This site on the endoribonuclease YbeY from Profftella poses a mixed chemical problem. Aromatic rings lie among acids, bases and exposed backbone groups, so a binder must cover greasy surface while giving partners to the polar atoms it takes out of water.

Target sequence: MLLSNHKKSLLLFVQYEDSRLKKFFPYALLKYWVKVALCSSAILTIRFVDIIEGQKLNYNYRKKKYATNILTFVYSKKNKPIHADIVLCVDVLQFEVKKYKKIIEEHVAHLIIHGILHAQGYCHKTTIEANKMKKNEIRLLKILNISNPYNNH

Starting nanobody (VHH): QVQLQESGGGLVQPGGSLRLSCSASGSNFRFYEMGWYRQALGKQRELVANILSIGYANYIDSVKGRFTISRDNAKNMVYLQMNSLKPEDTAVYFCNAVNLARLLDDDIEEYWGQGTQVTVSS

Computed backbone of the complex, before any changes:
């Protein structure tokens, strides 16, 4: 194969403080997804937490009294390399999968891709920015054999 | 503005222990991710361990189980306890601080200490 020269250096840490999803998301799978989404070198932490920790974090950093599905802490400049922490709340993820009839593997892949794009400087404040980010998410998810989560029609 | 000062390096025999300390000046220490990096002669600087702003630690595989990073937010201190030291741990060790990115437009700065030498030799 002739693609070996396009290397991205990745240091990935995975913390299963809540281990309920560990068998669905082993380190090797998460590393593959992250590598697909990265445009540059990165130091990243992915942490799975329960609802108690998720609520505490969202309150401490965003002053919201509820847990959210994903929190992304970015420490890098707008430039490279990327340095970020991604926190996923297992209870909220499981609730969303049941409520919206999603597949847990696809839902988490989408959220991680979304968080990594944000850490790299993508945003969705305007319609143009949102469409550009969605296009990249759809493309990256297709590489992972995951259908378009936005259901274009 | 953050200023970082390391201490605790030195010469130690294989199997020995050292405790590195990093004093940070300034306010809002709890919002920084703190880390220890090392640079061996002729090599690139590499992360050894970090401790997230949310309080949890990561370690690279080569030091896991031997090194422990900790922080004391009341004293603005970060520590690296290094046990079972090996010759390949010989390097200059640097304390690092990165602040949580602001949403609007602040330049995010990464801060480094001057480094402290750790030498593990028989």
């Amino acid at each position: 194969m002739l693609l070996s020269n396009h290397k991205k250096s990745l240091l990935l840490f995975v913390q299963y403080e809540d281990s309920r999803l560990k068998k669905f998301f082993p380190y090797a799978l998460l590393k593959y997804w992250v590598k697909v989404a990265l445009c540059s070198s990165a130091i990243l932490t992915i942490r799975f937490v329960d609802i108690i920790e998720g609520q505490k974090l969202n309150y401490n950093y965003r002053k919201k009294k509820y847990a959210t599905n994903i929190l992304t802490f970015v420490y890098s400049k707008k430039n490279k390399p990327i340095h970020a922490d991604i926190v996923l709340c297992v209870d909220v993820l499981q609730f969303e999968v049941k409520k919206y009839k999603k597949i847990i593997e696809e839902h988490v892949a989408h959220l991680i891709i979304h968080g990594i794009l944000h850490a790299q400087g993508y945003c969705h404040k305007t319609t143009i920015e949102a469409n550009k980010m969605k296009k990249n998410e759809i493309r990256l998810l297709k590489i992972l054999n995951i259908s378009n989560p936005y259901n274009n029609h | 503005q953050v200023q970082l000062q390391e201490s605790g390096g030195g010469l130690v025999q294989p199997g020995g222990s050292l405790r590195l300390s990093c004093s940070a000046s300034g306010s809002n220490f709890r919002f920084y991710e703190m880390g220890w990096y090392r640079q061996a002669l002729g090599k690139q600087r590499e992360l050894v361990a970090n401790i997230l702003s949310i309080g949890y630690a990561n370690y690279i595989d080569s030091v896991k189980g031997r090194f422990t990073i900790s922080r004391d937010n009341a004293k603005n201190m970060v520590y690296l306890q290094m046990n079972s030291l090996k010759p390949e741990d010989t390097a200059v060790y640097f304390c690092n601080a990165v602040n949580l990115a602001r949403l609007l437009d602040d330049d995010i700065e990464e801060y480094w200490g001057q480094g402290t030498q750790v030498t593990v030799s028989s």

Numbering is sequential along each chain. All structures and binding outcomes here are computational estimates, and none has been measured. Each candidate is made from the incumbent, the best design so far.

## Leu52→Pro and Ile108→Val

What follows from Leu52→Pro in CDR2 with Ile108→Val in CDR3?

Predicted affinity falls sharply. In the incumbent, Leu52 rests against the target's Thr45 and Asp85, while Ile108 only grazes its 75–77 loop. The candidate cannot be placed reliably on the target. Proline may distort the CDR2 backbone, but the two effects cannot be separated.

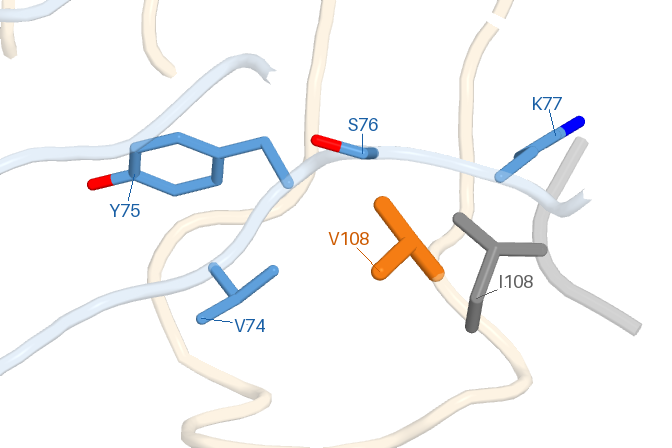
Ile108→Val beside target Val74, Tyr75, Ser76 and Lys77, with the old side chain gray, the new one orange and target residues blue. Each close-up shows one of several predicted models, with close polar atoms joined by dashes; a bond that most other predictions lack is treated as absent in the text.

## Glu33→Lys

How does reversing a CDR1 charge with Glu33→Lys affect binding?

It is predicted to improve binding, and Lys33 is carried forward. Both side chains contact the target's Tyr75 and hydrogen-bond to its His83. Glutamate, however, puts a negative charge near target Asp85, whereas lysine forms a salt bridge with it. Turning repulsion into attraction probably outweighs nearby losses, including binder Ser53's hydrogen bond to Tyr75.

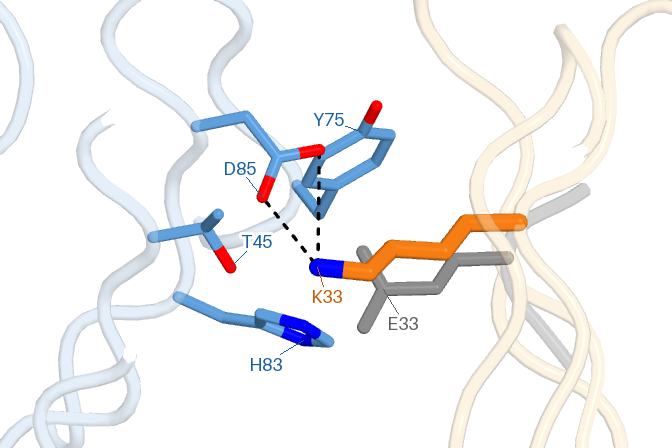
Glu33→Lys with target Thr45, Tyr75, His83 and Asp85.

## Tyr56→Phe and Asn58→Thr

What do Tyr56→Phe and Asn58→Thr do together in CDR2?

Predicted affinity drops steeply, and no trustworthy complex emerges. The incumbent's Tyr56 hydrogen-bonds to target Glu53, and its Asn58 to target Gln15 and Thr45. Phenylalanine lacks the hydroxyl and threonine the amide, so either loss could be responsible.

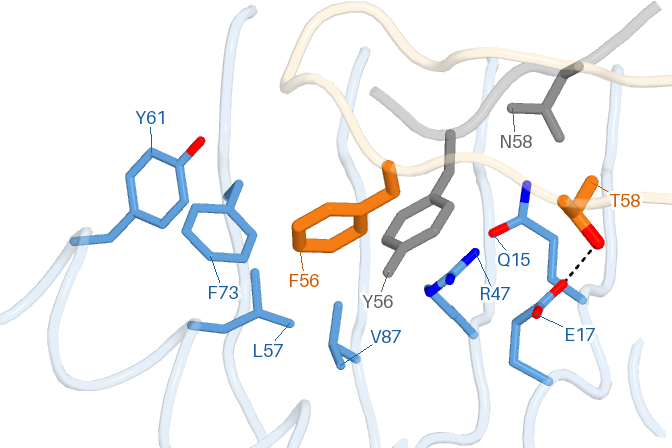
Tyr56→Phe and Asn58→Thr amid target residues including Gln15, Arg47, Leu57 and Tyr61.

## Ile108→Leu

Does moving a methyl branch, as in Ile108→Leu, matter?

Yes, predicted affinity falls. In this incumbent, Ile108 lies against the target's Tyr75 and Ser76; leucine meets Lys77 instead. Since the isomers are similarly greasy, shape is the likely cause.

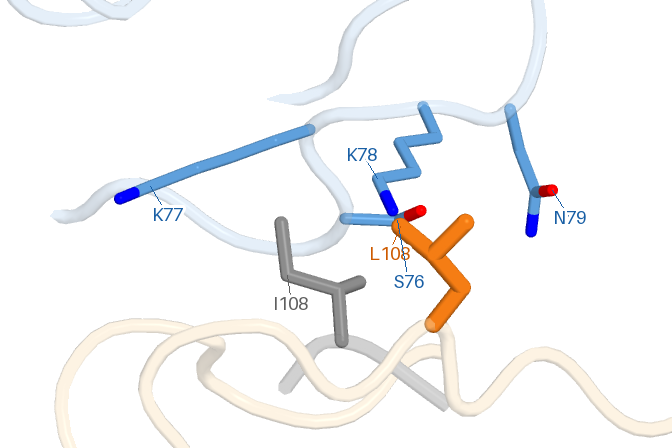
Ile108→Leu near target Ser76, Lys77, Lys78 and Asn79, with the old binder overlaid on the new pose.

## Tyr56→Lys and Ala57→Ser

How does a candidate with Tyr56→Lys and Ala57→Ser fare?

The pair is predicted to impair binding. Lys56 loses tyrosine's hydrogen bond to target Glu53 and sits against target Gln15 and Arg47, where the arginine's like charge may repel it. Binder position 57 also loses its backbone hydrogen bond to Gln15. Either change may contribute.

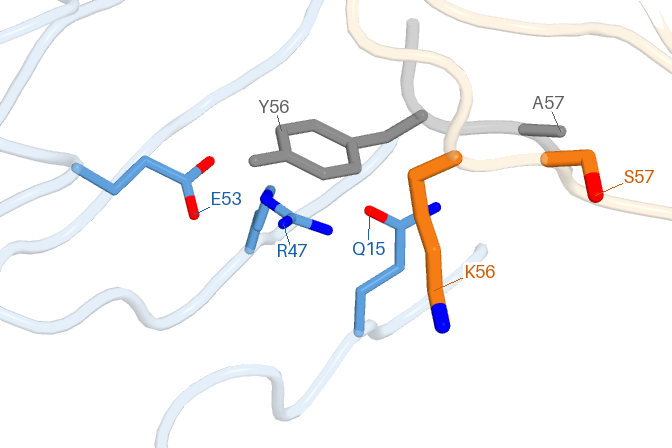
Tyr56→Lys and Ala57→Ser with target Gln15, Arg47 and Glu53.

## Asn58→Asp

What happens when Asn58→Asp replaces an amide with an acid?

Predicted affinity falls a long way, and the binding position becomes uncertain. Asn58 lies on target Phe13 while hydrogen-bonding to Gln15 and Thr45. Aspartate has nearly the same shape, but its charged side chain cannot donate a hydrogen bond, which suggests that the amide itself matters.

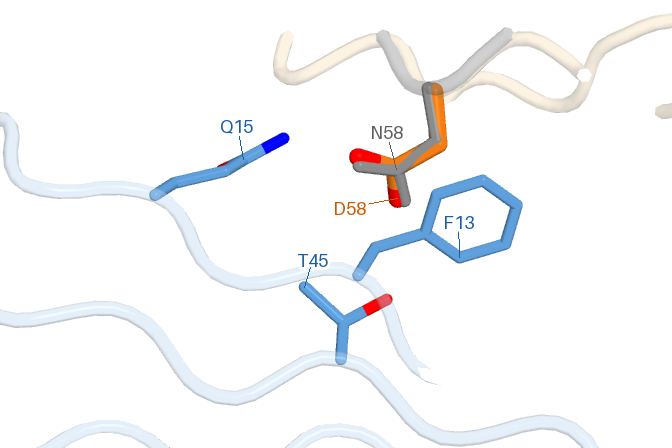
Asn58→Asp overlaid on the earlier design's pose, with target Phe13, Gln15 and Thr45.

## Leu100→Met

What is the effect of Leu100→Met in CDR3?

Predicted affinity rises, and Met100 joins Lys33 in the incumbent. Both leucine and methionine touch the target's Tyr61, Phe73 and Tyr75, and binder Tyr56 loses some packing against target Glu53, so the contacts do not explain the gain. Methionine's flexible chain and polarizable sulfur may suit these rings better.

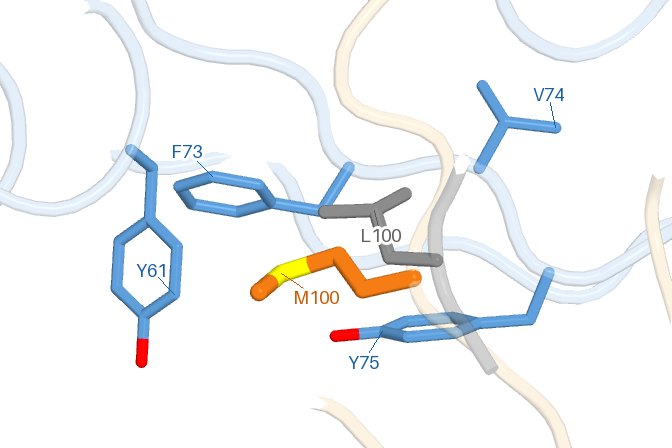
Leu100→Met with target Tyr61, Phe73, Val74 and Tyr75.

## Asn58→Ser

How does the smaller polar side chain of Asn58→Ser perform?

It is predicted to impair binding severely, leaving no dependable model of the complex. Serine can hydrogen-bond, but is probably too short to link the target's Gln15 and Thr45 while covering Phe13 as asparagine does.

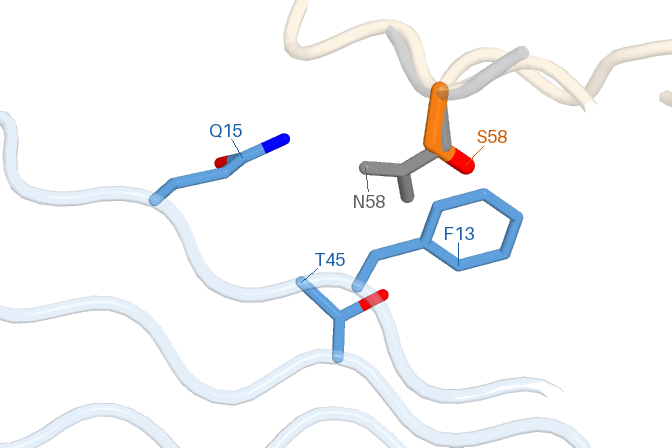
Asn58→Ser overlaid on the earlier design's pose, with target Phe13, Gln15 and Thr45.

## Arg30→Ala and Asp105→Gln

What comes of removing two charges, through Arg30→Ala in CDR1 and Asp105→Gln in CDR3?

Predicted affinity rises, and both changes are kept. Position 30 only brushes target Tyr61 before and after. Position 105 gives up a salt bridge with target Lys125, but glutamine settles against the target's Val74, Lys77 and Lys78 and hydrogen-bonds to the backbone of Ser76, Ala119 and Gly121. That network plausibly explains the gain, although this pair alone cannot establish it.

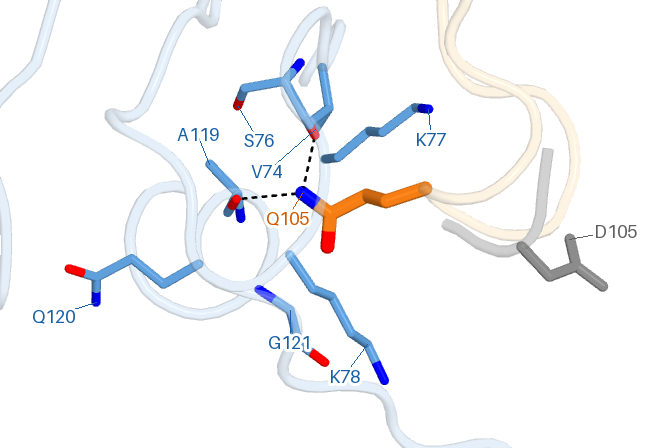
Asp105→Gln with target residues including Val74, Ser76, Ala119 and Gly121, the old binder overlaid on the new pose.

## Asp106→Thr and Ile108→Val

Where do Asp106→Thr and Ile108→Val, both in CDR3, take the design?

They lower predicted affinity. Valine keeps isoleucine's contacts with target Tyr75, Ser76 and Lys77, and threonine loses only a glancing touch on Lys77. Nearby, however, binder Gln105 loses its hydrogen bonds to target Ser76 and Ala119, so one or both changes may act indirectly by shifting CDR3.

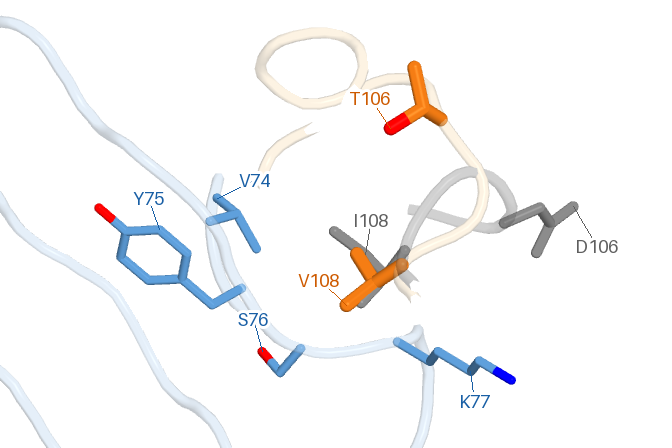
Asp106→Thr and Ile108→Val with target Val74, Tyr75, Ser76 and Lys77.

## Gln105→Asp

What if Gln105→Asp restores the starting residue while Ala30 stays?

Predicted affinity falls. Glutamine's packing and hydrogen bonds vanish, and aspartate finds no lasting partner, not even target Lys125. This isolates a contribution from Gln105, probably because its amide can donate hydrogen bonds to backbone carbonyls, which a carboxylate cannot.

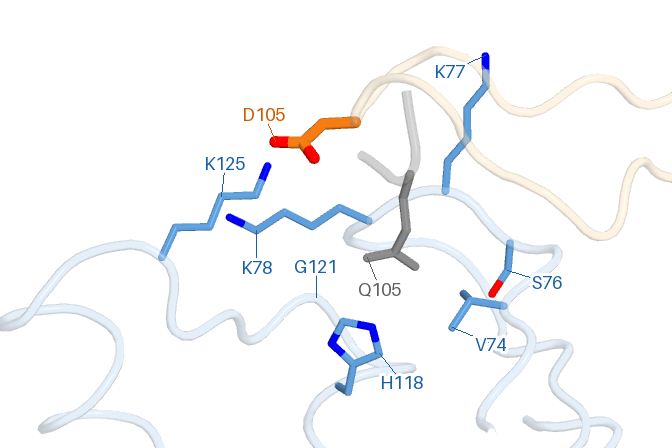
Gln105→Asp with target residues including Val74, Ser76, Gly121 and Lys125.

## Leu52→Phe and Ile108→Thr

How does Leu52→Phe combine with Ile108→Thr?

Together they are predicted to impair binding. Where leucine hardly engages the target, Phe52 reaches its Leu57, Tyr61, Phe73 and Tyr75. Thr108, though, keeps Tyr75 but lets go of target Ser76 and Lys77, and binder Gln105 also loses Lys77. Those losses may outweigh the added packing, or the ring may itself fit poorly.

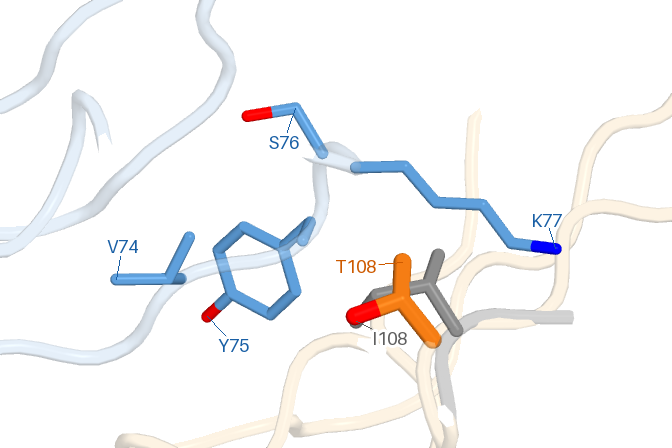
Ile108→Thr with target Val74, Tyr75, Ser76 and Lys77.

## Ile108→Leu alongside Gln105

What does Ile108→Leu do now that the incumbent carries Ala30, Met100 and Gln105?

This time predicted affinity falls sharply. Leucine keeps target Ser76 and Lys77 but again loses Tyr75, and binder Gln105 loses its hydrogen bonds to target Ser76 and Ala119. The penalty may be larger because there is now a glutamine network to disturb.

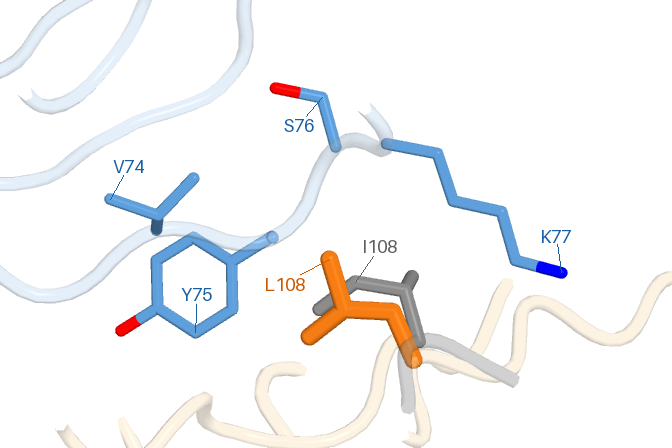
Ile108→Leu with target Val74, Tyr75, Ser76 and Lys77.

## Asp106→Gly

What results from Asp106→Gly at the edge of the interface?

Predicted affinity declines, although Asp106 merely skims target Lys77. With glycine, binder Ala101 and Gln105 lose their packing against target Val74, and Gln105 its hydrogen bond to Ser76, while binder Leu103 gains contact with target Tyr61 and Arg62. Glycine's flexibility may let CDR3 slip into a less useful shape.

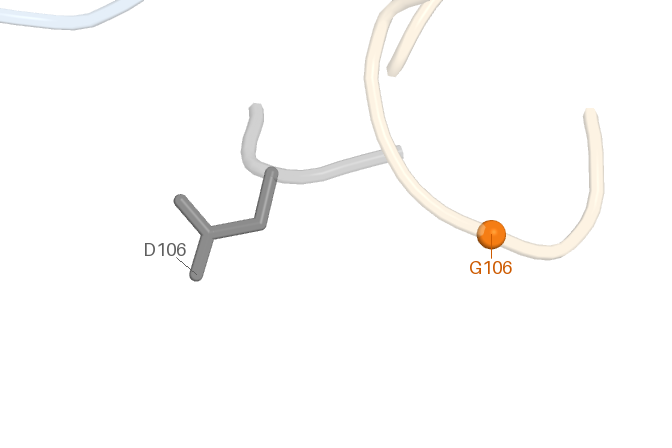
Asp106→Gly with the old binder overlaid on the new pose and no target residue near enough to draw.

## Leu52→Trp and Asn99→Phe

What do the added rings of Leu52→Trp in CDR2 and Asn99→Phe in CDR3 bring?

A large fall in predicted affinity follows. Trp52 gains contact with the target's Leu57 and Val87 and a hydrogen bond to Asp85, while position 99 stays peripheral. Meanwhile, binder Phe31 and Met100 leave target Tyr61, and binder Ala101 loses its backbone hydrogen bond with target Val74. Bulk from either change may displace these established contacts.

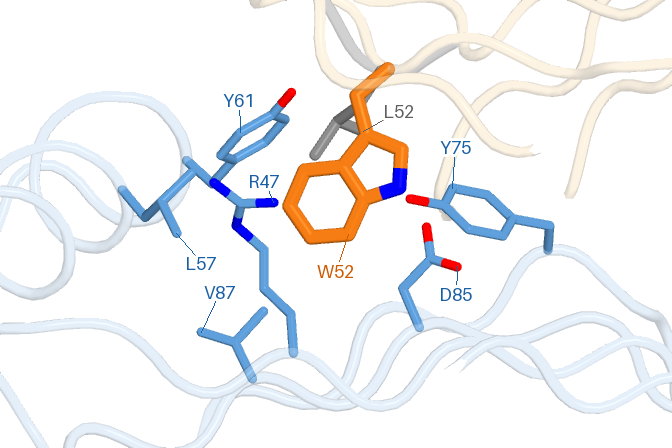
Leu52→Trp with target Arg47, Leu57, Tyr61, Tyr75, Asp85 and Val87.

## Asn50→Ile

How does making CDR2 greasier with Asn50→Ile turn out?

It is predicted to impair binding greatly, with no convincing placement on the target. Asn50 makes only faint contact with target Ile43 and His83, which does not explain so large an effect. A branched, nonpolar side chain might disturb the binder's own local structure.

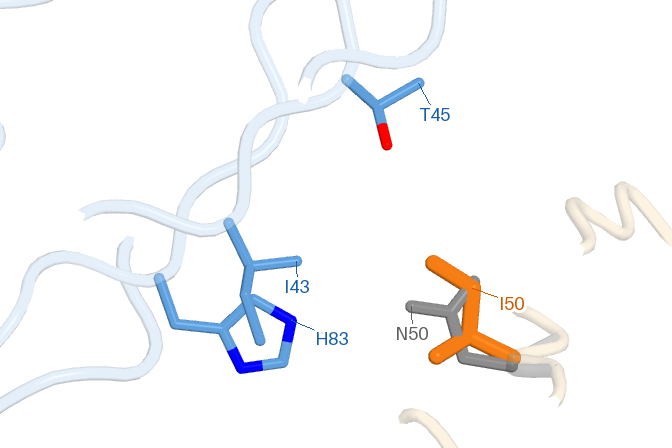
Asn50→Ile overlaid on the earlier design's pose, with target Ile43, Thr45 and His83.

## What the predictions favor

The best design carries Arg30→Ala, Glu33→Lys, Leu100→Met and Asp105→Gln. Its predicted binding is far better than the starting nanobody's, and its interface is modelled with moderate confidence.

Final sequence: QVQLQESGGGLVQPGGSLRLSCSASGSNFAFYKMGWYRQALGKQRELVANILSIGYANYIDSVKGRFTISRDNAKNMVYLQMNSLKPEDTAVYFCNAVNMARLLQDDIEEYWGQGTQVTVSS

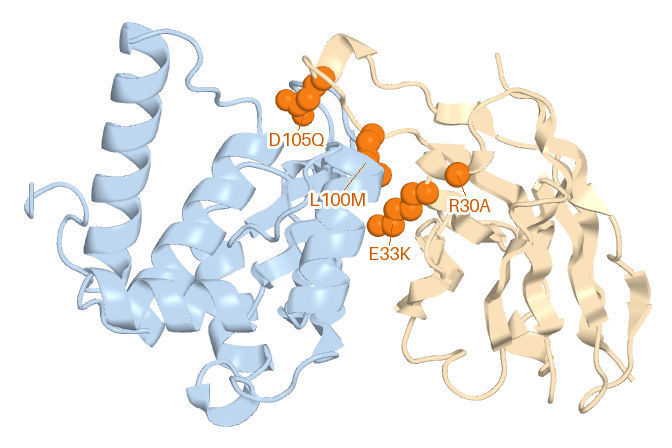
The whole final complex, with the target pale blue, the binder pale orange and side chains that differ from the start as orange spheres.

The predictions favor a positive charge at binder position 33, facing target Asp85, and a flexible hydrophobic methionine at 100, against target Tyr61, Phe73 and Tyr75. They favor neutral amides at two places: Asn58 for the target's Gln15 and Thr45, and Gln105 for its exposed backbone. Isoleucine is preferred at 108, along the target's 75–77 loop. Tyr56, which hydrogen-bonds to target Glu53, also seems worth keeping, though it is never changed alone.

They disfavor acids at binder positions 33, 58 and 105, serine at 58, leucine at 108, and possibly proline or large rings at 52, which appear only in paired changes. Asn50 and Asp106 are best retained despite their scant contact with the target, perhaps because they hold the binding loops in shape.